Interviewer: What is the target, and where does the binder meet it?

Designer: It is a tetratricopeptide repeat group 5 domain-containing protein from Ilumatobacter. An antibody Fv is modelled against helices and loops that present acidic residues, a hydrophobic patch and an arginine. All structures and binding changes here are computed, with no measurement to confirm them.

Interviewer: The target sequence is: MNVVDTEIAELRSEVERNPNDSFLRCNLAQLLASVGDHQAAMLHLGAAMQHARGPVAAGCVVAAIRIVTDDYARLWQLPAPSPDVALLSA

The starting antibody is: VH: EVQLVESGGGVVQPGGSLRLSCVASGFSKYHFNMNWVRQAPGKGLEWVAFVMQNPDVSYYAESVRGRFTISRDDSKNTVFLQMDSLRPEDTAIYYCAKNATEGETQSSLNILLHWGQGTLVTVSS VL: QSALTQPASVSGSPGQSITISCTGTSSDLGDYDYVSWYRQHPGEAPKAIIFDVSKRLSGISNRFSGSKFGNTASLTISGLQAEDEADYYCAADTDDEQILFGGGTKVTVL

Here is the predicted structure of the unmutated complex.
């Protein structure tokens, strides 16, 4: 198993032990996007937004959504989503 | 278990710079969400800055925005606070503090559960 | 942005109960249940004791209880003991993605 696959597996285990931890889901989503699995990344970001507690956690999730959606739009030559649209599409 | 050790404090003249370090251990690298909190002598606590890993985001108190930069070195589990354009009101003990994980609190992630011993920064002429 | 308002000091005799207030605005404190409390003994770093208004951290005595009504959060220490003599800070998450601390309350055990 290569380094990135090992990190994804470890982080999935952390998320399973901490299912409401929005920071962990943001981290996992960014790794999943790095290997091209933007669909799984966005599913974790959607769950992260639902569990975000307080403005710091919510702000971190919004930033992660923007990073993943901008990366996806660039890869497929789509217009970049606005921050409001990216938040709602999660 | 979780250990945080600050260093880099000292005496500096107004307008000067210092770089603080916080070496961290005892937690999964995936829970790297760290803060600086300061306490002026005989005064209360003031949150200063926050940084996390992936996504790489940071936040600052208004009193330090534009002058301080929080950063990290993932390979060494170290957080830095670069303090520029220092003022006498920045004189304080600076603490490194880590947010709780869900396993530690079951919900809140904004509780500062782990703290270092602090490092003293004195800004005077 | 101002600190949350706490009394500068509160005192009590051993075995009695004391209450520390923490008052903010609706946007800093009243609208949300993200209030936490920290205890700091002299020469030591702060230690978290209460989060989410009323939840005690592991190892914290049930003599410590928290509540919130309107724009005021409260920490109550019952059965006051000498070891409770310390500085106490409330904290809240704000709308601006900052942690806002109270000014601190010195608790004295007489």
């Amino acid at each position: 198993m290569n380094v990135v696959d090992t990190e994804i597996a470890e982080l999935r285990s952390e998320v399973e032990r901490n299912p409401n931890d929005s920071f962990l889901r943001c981290n996992l989503a960014q790794l999943l996007a790095s290997v091209g699995d933007h669909q799984a990344a966005m599913l974790h970001l959607g769950a992260a937004m639902q569990h975000a507690r307080g403005p710091v956690a919510a702000g971190c999730v919004v930033a992660a959504i923007r990073i993943v959606t901008d990366d996806y739009a660039r890869l497929w030559q789509l217009p970049a989503p606005s921050p409001d649209v990216a938040l709602l599409s999660a | 278990e979780v250990q945080l050790v600050e260093s880099g404090g000292g005496v500096v003249q107004p307008g000067g710079s210092l770089r603080l370090s916080c070496v961290a251990s005892g937690f999964s690298k995936y829970h790297f969400n760290m803060n600086w909190v300061r306490q002026a002598p005989g005064k209360g606590l003031e949150w200063v800055a926050f940084v996390m890993q992936n996504p790489d985001v940071s936040y600052y108190a208004e009193s330090v925005r534009g002058r301080f930069t929080i950063s990290r070195d993932d390979s060494k589990n170290t957080v830095f606070l670069q303090m520029d354009s220092l003022r006498p009101e920045d004189t304080a003990i600076y603490y490194c503090a880590k947010n709780a994980t869900e396993g530690e609190t079951q919900s809140s992630l904004n509780i500062l559960l782990h703290w270092g011993q602090g490092t003293l920064v004195t800004v005077s002429s | 942005q101002s600190a949350l308002t706490q009394p500068a000091s509160v005192s009590g005799s051993p075995g009695q109960s004391i209450t520390i207030s923490c008052t903010g605005t609706s946007s800093d404190l009243g609208d949300y249940d993200y209030v936490s409390w920290y205890r700091q003994h002299p020469g030591e770093a702060p230690k978290a004791i209460i989060f989410d208004v009323s939840k005690r951290l592991s190892g914290i005595s049930n003599r410590f209880s928290g509540s919130k009504f309107g724009n005021t959060a409260s920490l109550t220490i019952s059965g006051l003991q000498a070891e409770d003599e310390a500085d106490y800070y409330c904290a809240a998450d704000t709308d601006d993605e900052q942690i806002l601390f109270g000014g601190g309350t010195k608790v004295t055990v007489l």

How are the residues numbered?

Designer: Sequentially along each chain, not by an antibody scheme. Binder residues are marked VH or VL; the rest are the target's.

Interviewer: Do VH histidine 31 to tyrosine and VH phenylalanine 50 to arginine make a better or a worse binder?

Designer: A far worse one, by prediction. In the parent, the best design so far, VH His31 in CDR-H1 hydrogen-bonds to Glu14 and touches Leu24, while VH Phe50 in CDR-H2 rests against Val56 and Cys60. The variant cannot be placed reliably. Burying arginine's charge on that nonpolar surface is probably costly, but either substitution could be responsible.

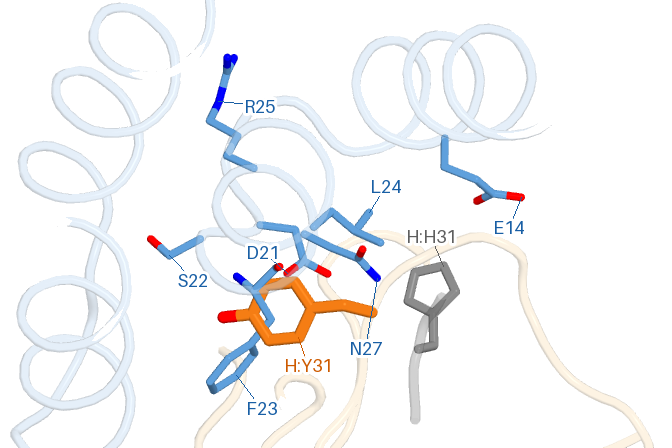
VH histidine 31 to tyrosine on the parent's pose, with the old side chain gray, the new one orange, and target residues including Glu14 and Leu24 blue. Each close-up shows one of several predicted models, with close polar atoms joined by dashes; a bond that most other predictions lack is treated as absent in the text.

Interviewer: True or false: VL aspartate 52 to tyrosine with VL aspartate 93 to threonine costs binding.

Designer: True, much of the predicted binding is lost. VL Asp52 in CDR-L2 forms a salt bridge with Arg53, and VL Asp93 in CDR-L3 grazes Pro55. No dependable pose emerges, but removing two negative charges plausibly suits the arginine poorly.

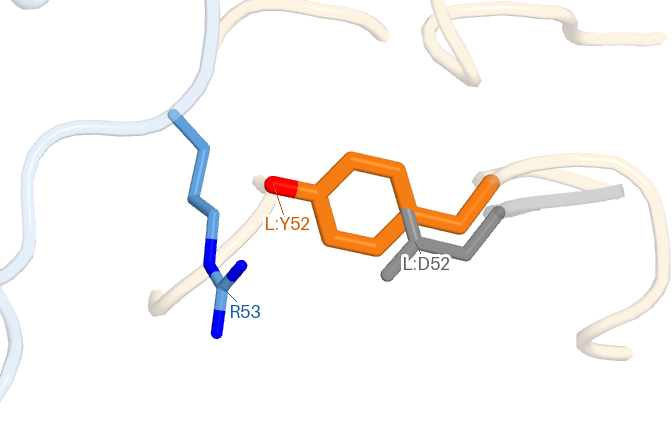
VL aspartate 52 to tyrosine, beside target Arg53.

Interviewer: In which direction do VH asparagine 54 to aspartate and VH threonine 101 to isoleucine push binding?

Designer: Downward, in the prediction. VH Asn54 in CDR-H2 hydrogen-bonds to Asn27 and touches Gln30; VH Thr101 in CDR-H3 only brushes Asp21. The new contacts are uncertain. Aspartate lacks asparagine's side-chain hydrogen-bond donor, which may matter here.

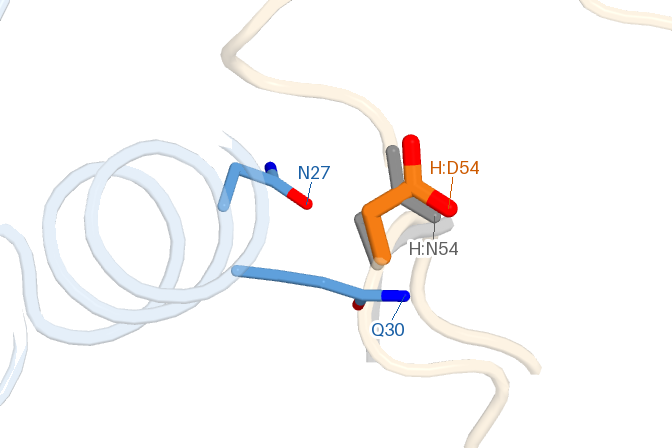
VH asparagine 54 to aspartate, with target Asn27 and Gln30.

Interviewer: Would VH leucine 109 to arginine with VL threonine 94 to valine bind better or worse than the parent?

Designer: Far worse, as modelled. VH Leu109 in CDR-H3 lies against Asp21 and Phe23, while VL Thr94 in CDR-L3 hardly reaches Pro55. This design has no convincing pose, so lost hydrophobic packing on Phe23 is only a possible cause.

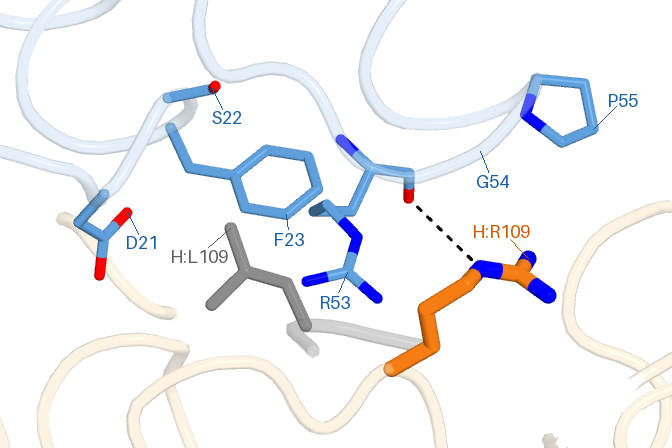
VH leucine 109 to arginine, near target Asp21, Phe23 and Arg53.

Interviewer: Is the binder better or worse with VH glutamate 102 to glycine and VH serine 107 to glycine?

Designer: Predicted to be better, so this becomes the parent. Both sit in CDR-H3. VH Glu102's contacts along Asn18 to Asp21 reduce to a backbone hydrogen bond with Asp21, and VH residue 107 goes from brushing Arg53 to brushing Asn20 and Asp21. The pose shifts: VH Tyr30 gains Leu24 and Asn27, while VH His31 loses Glu14. Flexibility, or less negative charge beside Asp21, may help the antibody settle.

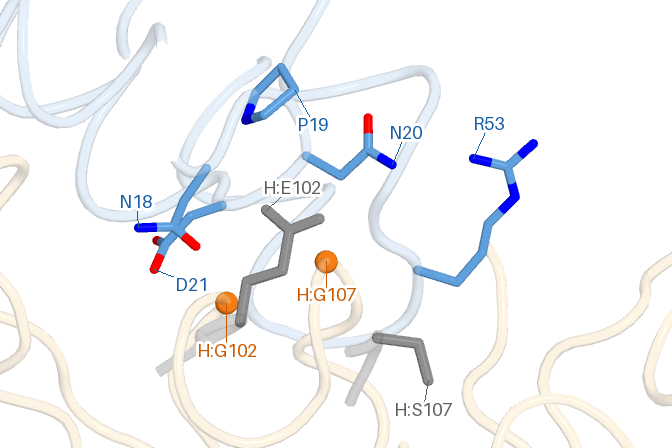
VH glutamate 102 and serine 107, each to glycine, with target Asn18 to Asp21 and Arg53.

Interviewer: True or false: VL tyrosine 34 to phenylalanine sacrifices some binding.

Designer: False; predicted binding rises greatly, and the substitution is carried forward. This CDR-L1 tyrosine leans on Arg53 and hydrogen-bonds to the Gln50 backbone. Phenylalanine gives up that bond and packs against both His51 and Arg53. VH Asn110 also gains a hydrogen bond to the His51 backbone, VH Pro55 reaches Val62, and VH Leu109 reaches Val56. Dropping the hydroxyl seems to allow a closer fit.

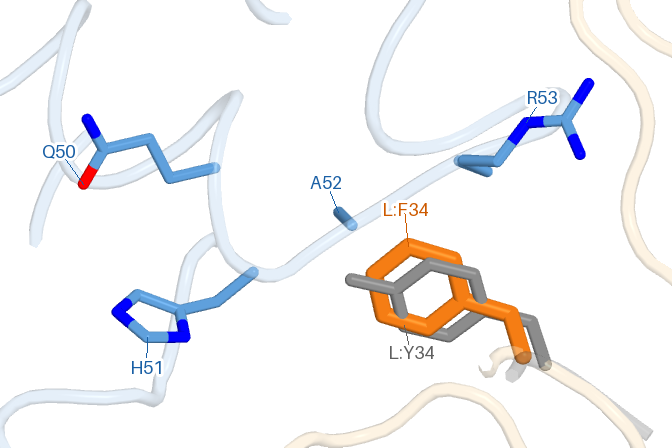
VL tyrosine 34 to phenylalanine, beside target Gln50, His51 and Arg53.

Interviewer: Which way does VL aspartate 28 to glutamine move binding?

Designer: Nowhere much in the prediction, so the parent stays. Either residue at this CDR-L1 position only skims Arg53, which suggests it contributes little.

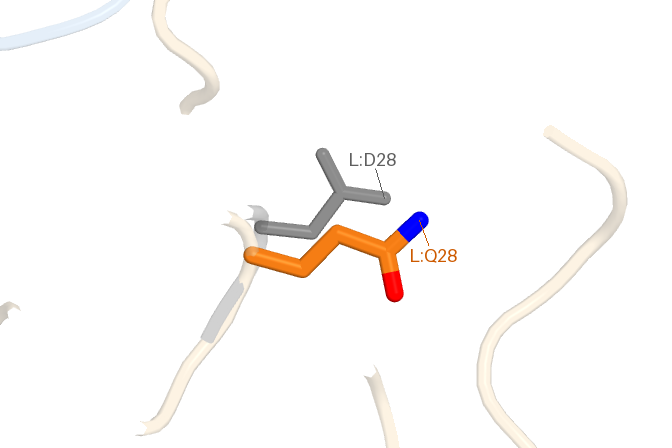
VL aspartate 28 to glutamine, with no target residue close enough to draw.

Interviewer: Would VL tyrosine 32 to isoleucine with VL aspartate 93 to lysine bind better or worse?

Designer: The prediction is far worse. VL Tyr32 in CDR-L1 and VL Asp93 both press against Arg53, the latter adding a backbone hydrogen bond. In the variant's different pose, isoleucine has no lasting contact and lysine just grazes Phe23. Arginine generally favors aromatic and acidic neighbors, so both substitutions may hurt.

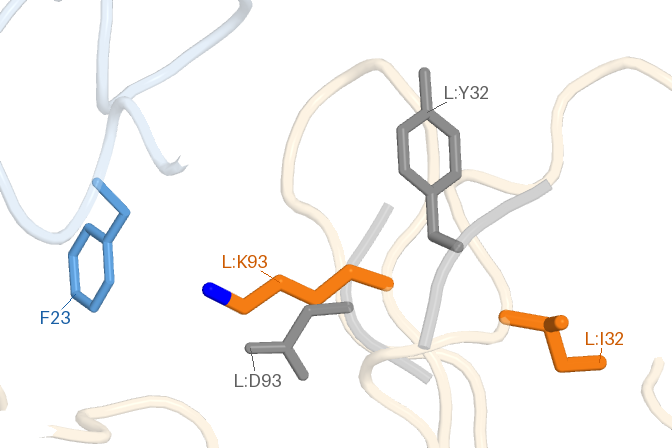
VL tyrosine 32 to isoleucine and VL aspartate 93 to lysine, with target Phe23 and the parent overlaid on the new pose.

Interviewer: Do VH lysine 29 to arginine and VH leucine 109 to tryptophan improve or worsen the binder?

Designer: They are expected to worsen it greatly. In CDR-H1, arginine keeps lysine's salt bridge to Glu7 and adds Glu10. Tryptophan keeps leucine's contacts from Asp21 to Phe23 and hydrogen-bonds to Asp21, but loses Val56. Meanwhile VH Tyr30 trades Glu7 and Leu24 for Glu10. The added bulk may disturb more than the new bonds repay.

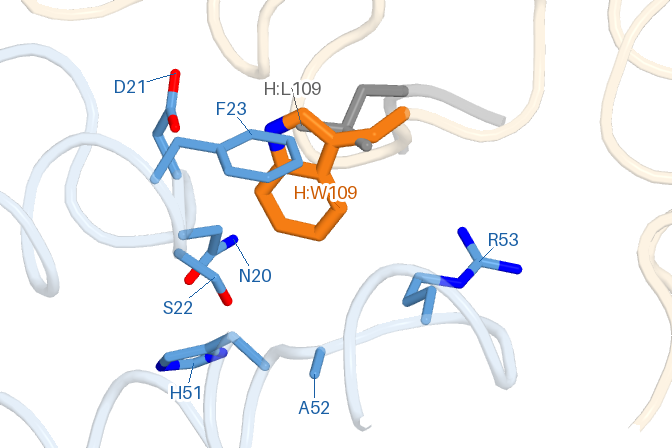
VH leucine 109 to tryptophan near target Asp21, Ser22 and Phe23, with the parent overlaid on the new pose.

Interviewer: True or false: VH tyrosine 30 to aspartate with VH serine 108 to tyrosine weakens binding.

Designer: True, and the computed loss is large. VH Tyr30 in CDR-H1 hydrogen-bonds to Glu7 and Asn27 and covers Leu11 and Leu24; VH Ser108 in CDR-H3 merely skims Asn20 and His51. Neither replacement holds a contact, the pose shifts, and VH Lys29 loses its salt bridge. A short acid probably cannot replace a ring between leucines and a glutamate.

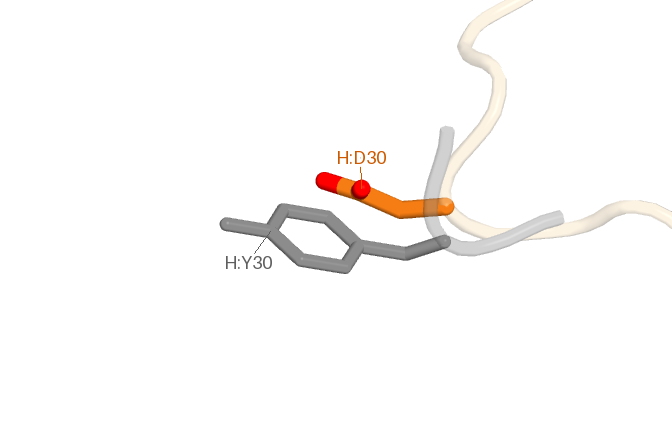
VH tyrosine 30 to aspartate, with the parent overlaid on the new pose and no target residue close enough to draw.

Interviewer: Where do VH asparagine 110 to aspartate and VL threonine 94 to isoleucine send binding?

Designer: Sharply downward, as modelled. VH Asn110 in CDR-H3 hydrogen-bonds to the backbone of His51 and Arg53, and VL Thr94 pairs backbone to backbone with Gly54. Aspartate moves to Gly54, Pro55 and Val56, isoleucine disengages, and the pose shifts. Aspartate's inability to donate to backbone carbonyls could contribute.

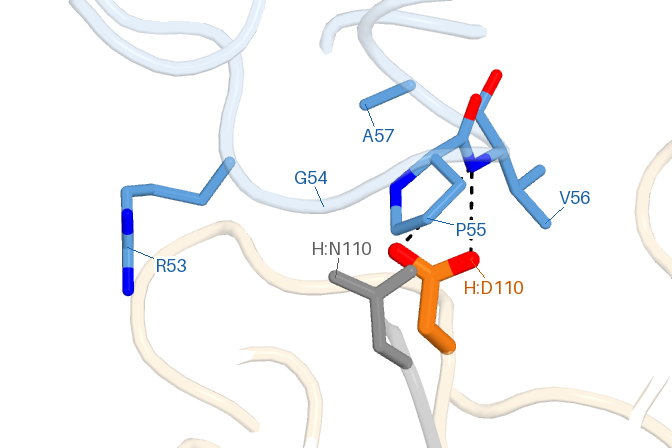
VH asparagine 110 to aspartate near target Gly54, Pro55 and Val56, with the parent overlaid on the new pose.

Interviewer: Would VH asparagine 99 to aspartate bind better or worse than the parent?

Designer: Far worse, by prediction. This CDR-H3 residue leaves Phe23 for Val56, and CDR-H2 loses contacts with Asn27, Gly59 and Val62. Size hardly changes, so the likely problem is a charge against the hydrophobic patch.

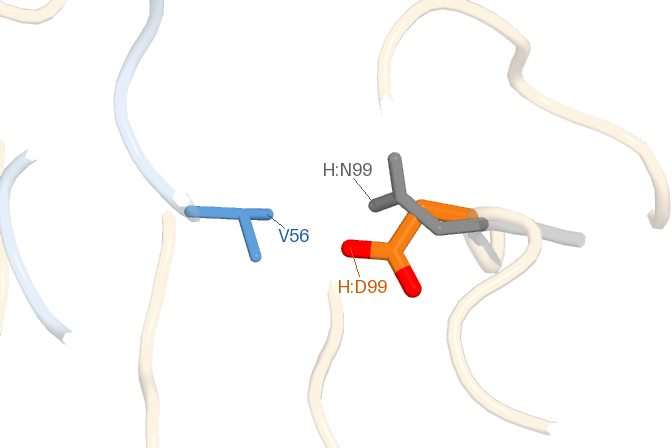
VH asparagine 99 to aspartate beside target Val56, with the parent overlaid on the new pose.

Interviewer: Do VH asparagine 54 to serine and VL threonine 94 to glutamate give a better or a worse binder?

Designer: A much worse one is predicted. Serine hydrogen-bonds to Gln30 but loses asparagine's bond to Asn27. Glutamate loses threonine's backbone bond to Gly54 and scarcely meets Pro55. The pose shifts, and CDR-H1 loses contacts with Glu7, Phe23 and Leu24. Those hydrogen bonds may keep the interface aligned.

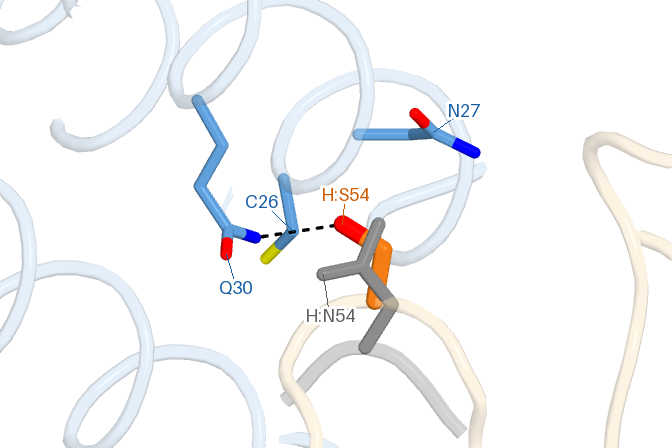
VH asparagine 54 to serine, with target Cys26, Asn27 and Gln30.

Interviewer: True or false: VH tyrosine 59 to aspartate costs binding.

Designer: True, predicted binding falls steeply. This CDR-H2 ring lies against Pro55 and Ala58. The variant's placement is uncertain, but a small charged group presumably covers those nonpolar residues poorly.

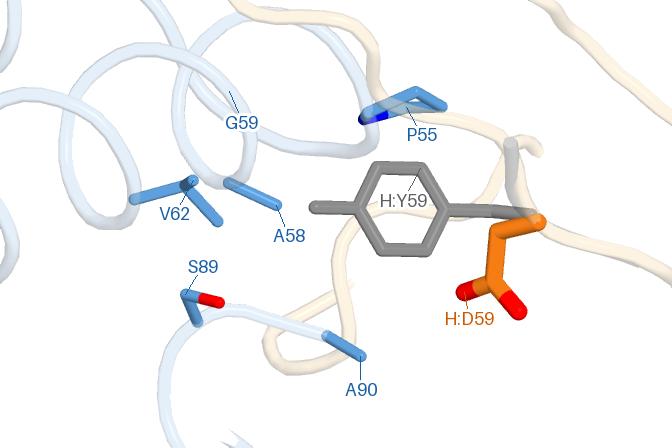
VH tyrosine 59 to aspartate on the parent's pose, near target Pro55, Ala58 and Val62.

Interviewer: In which direction do VH asparagine 99 to tyrosine and VL threonine 94 to aspartate push binding?

Designer: Upward in the prediction, and both are kept. Where asparagine touches only Phe23, VH Tyr99 spans Phe23 and Val56. VL Asp94 preserves the backbone bond to Gly54, which VL Asp93 now touches too, though VH Pro55 loses Val62 and VL Glu97 loses Ala58. A ring filling the hydrophobic patch is a reasonable explanation, but neither substitution appears alone.

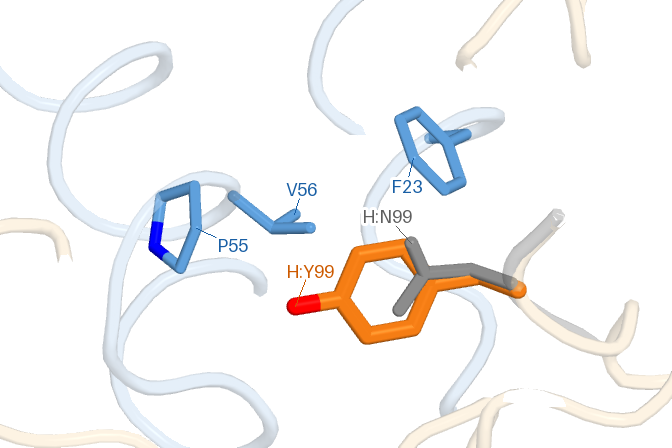
VH asparagine 99 to tyrosine, with target Phe23, Pro55 and Val56.

Interviewer: Which design is best overall?

Designer: That one, with VH Tyr99, VH Gly102, VH Gly107, VL Phe34 and VL Asp94. It is predicted to bind far better than the start, and its interface is modelled with confidence.

Its sequence is: VH: EVQLVESGGGVVQPGGSLRLSCVASGFSKYHFNMNWVRQAPGKGLEWVAFVMQNPDVSYYAESVRGRFTISRDDSKNTVFLQMDSLRPEDTAIYYCAKYATGGETQGSLNILLHWGQGTLVTVSS VL: QSALTQPASVSGSPGQSITISCTGTSSDLGDYDFVSWYRQHPGEAPKAIIFDVSKRLSGISNRFSGSKFGNTASLTISGLQAEDEADYYCAADDDDEQILFGGGTKVTVL

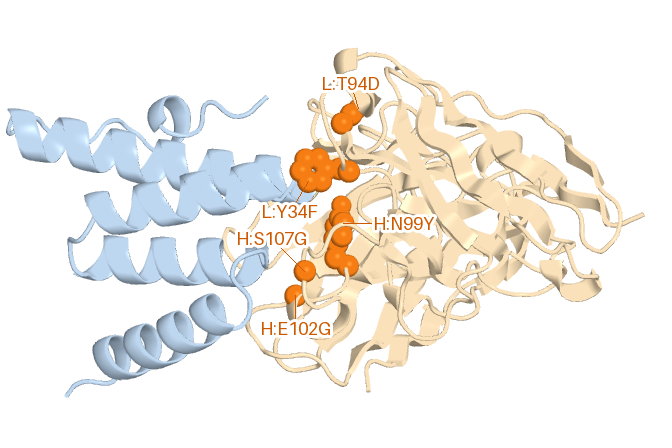
The whole final complex, with the target pale blue, the binder pale orange and side chains that differ from the start as orange spheres.

Interviewer: What does this target want from a binder?

Designer: The predictions favor aromatic and nonpolar cover for Phe23, Pro55 and Val56, supplied by VH Phe50, VH Tyr59, VH Tyr99 and VH Leu109. Near Glu7 and the leucines, they favor a positive VH Lys29 beside the ring of VH Tyr30. Around Arg53, they favor aromatic VL Tyr32, acidic VL Asp93 and, most clearly, phenylalanine over tyrosine at VL position 34.

They also favor neutral amides at VH positions 54 and 110, glycines at VH positions 102 and 107, and a VL residue 94 that keeps its backbone bond to Gly54, though that evidence comes from paired substitutions. They argue against charges on the hydrophobic patch, stripping Arg53 of its partners, and extra bulk that wins local contacts while displacing others.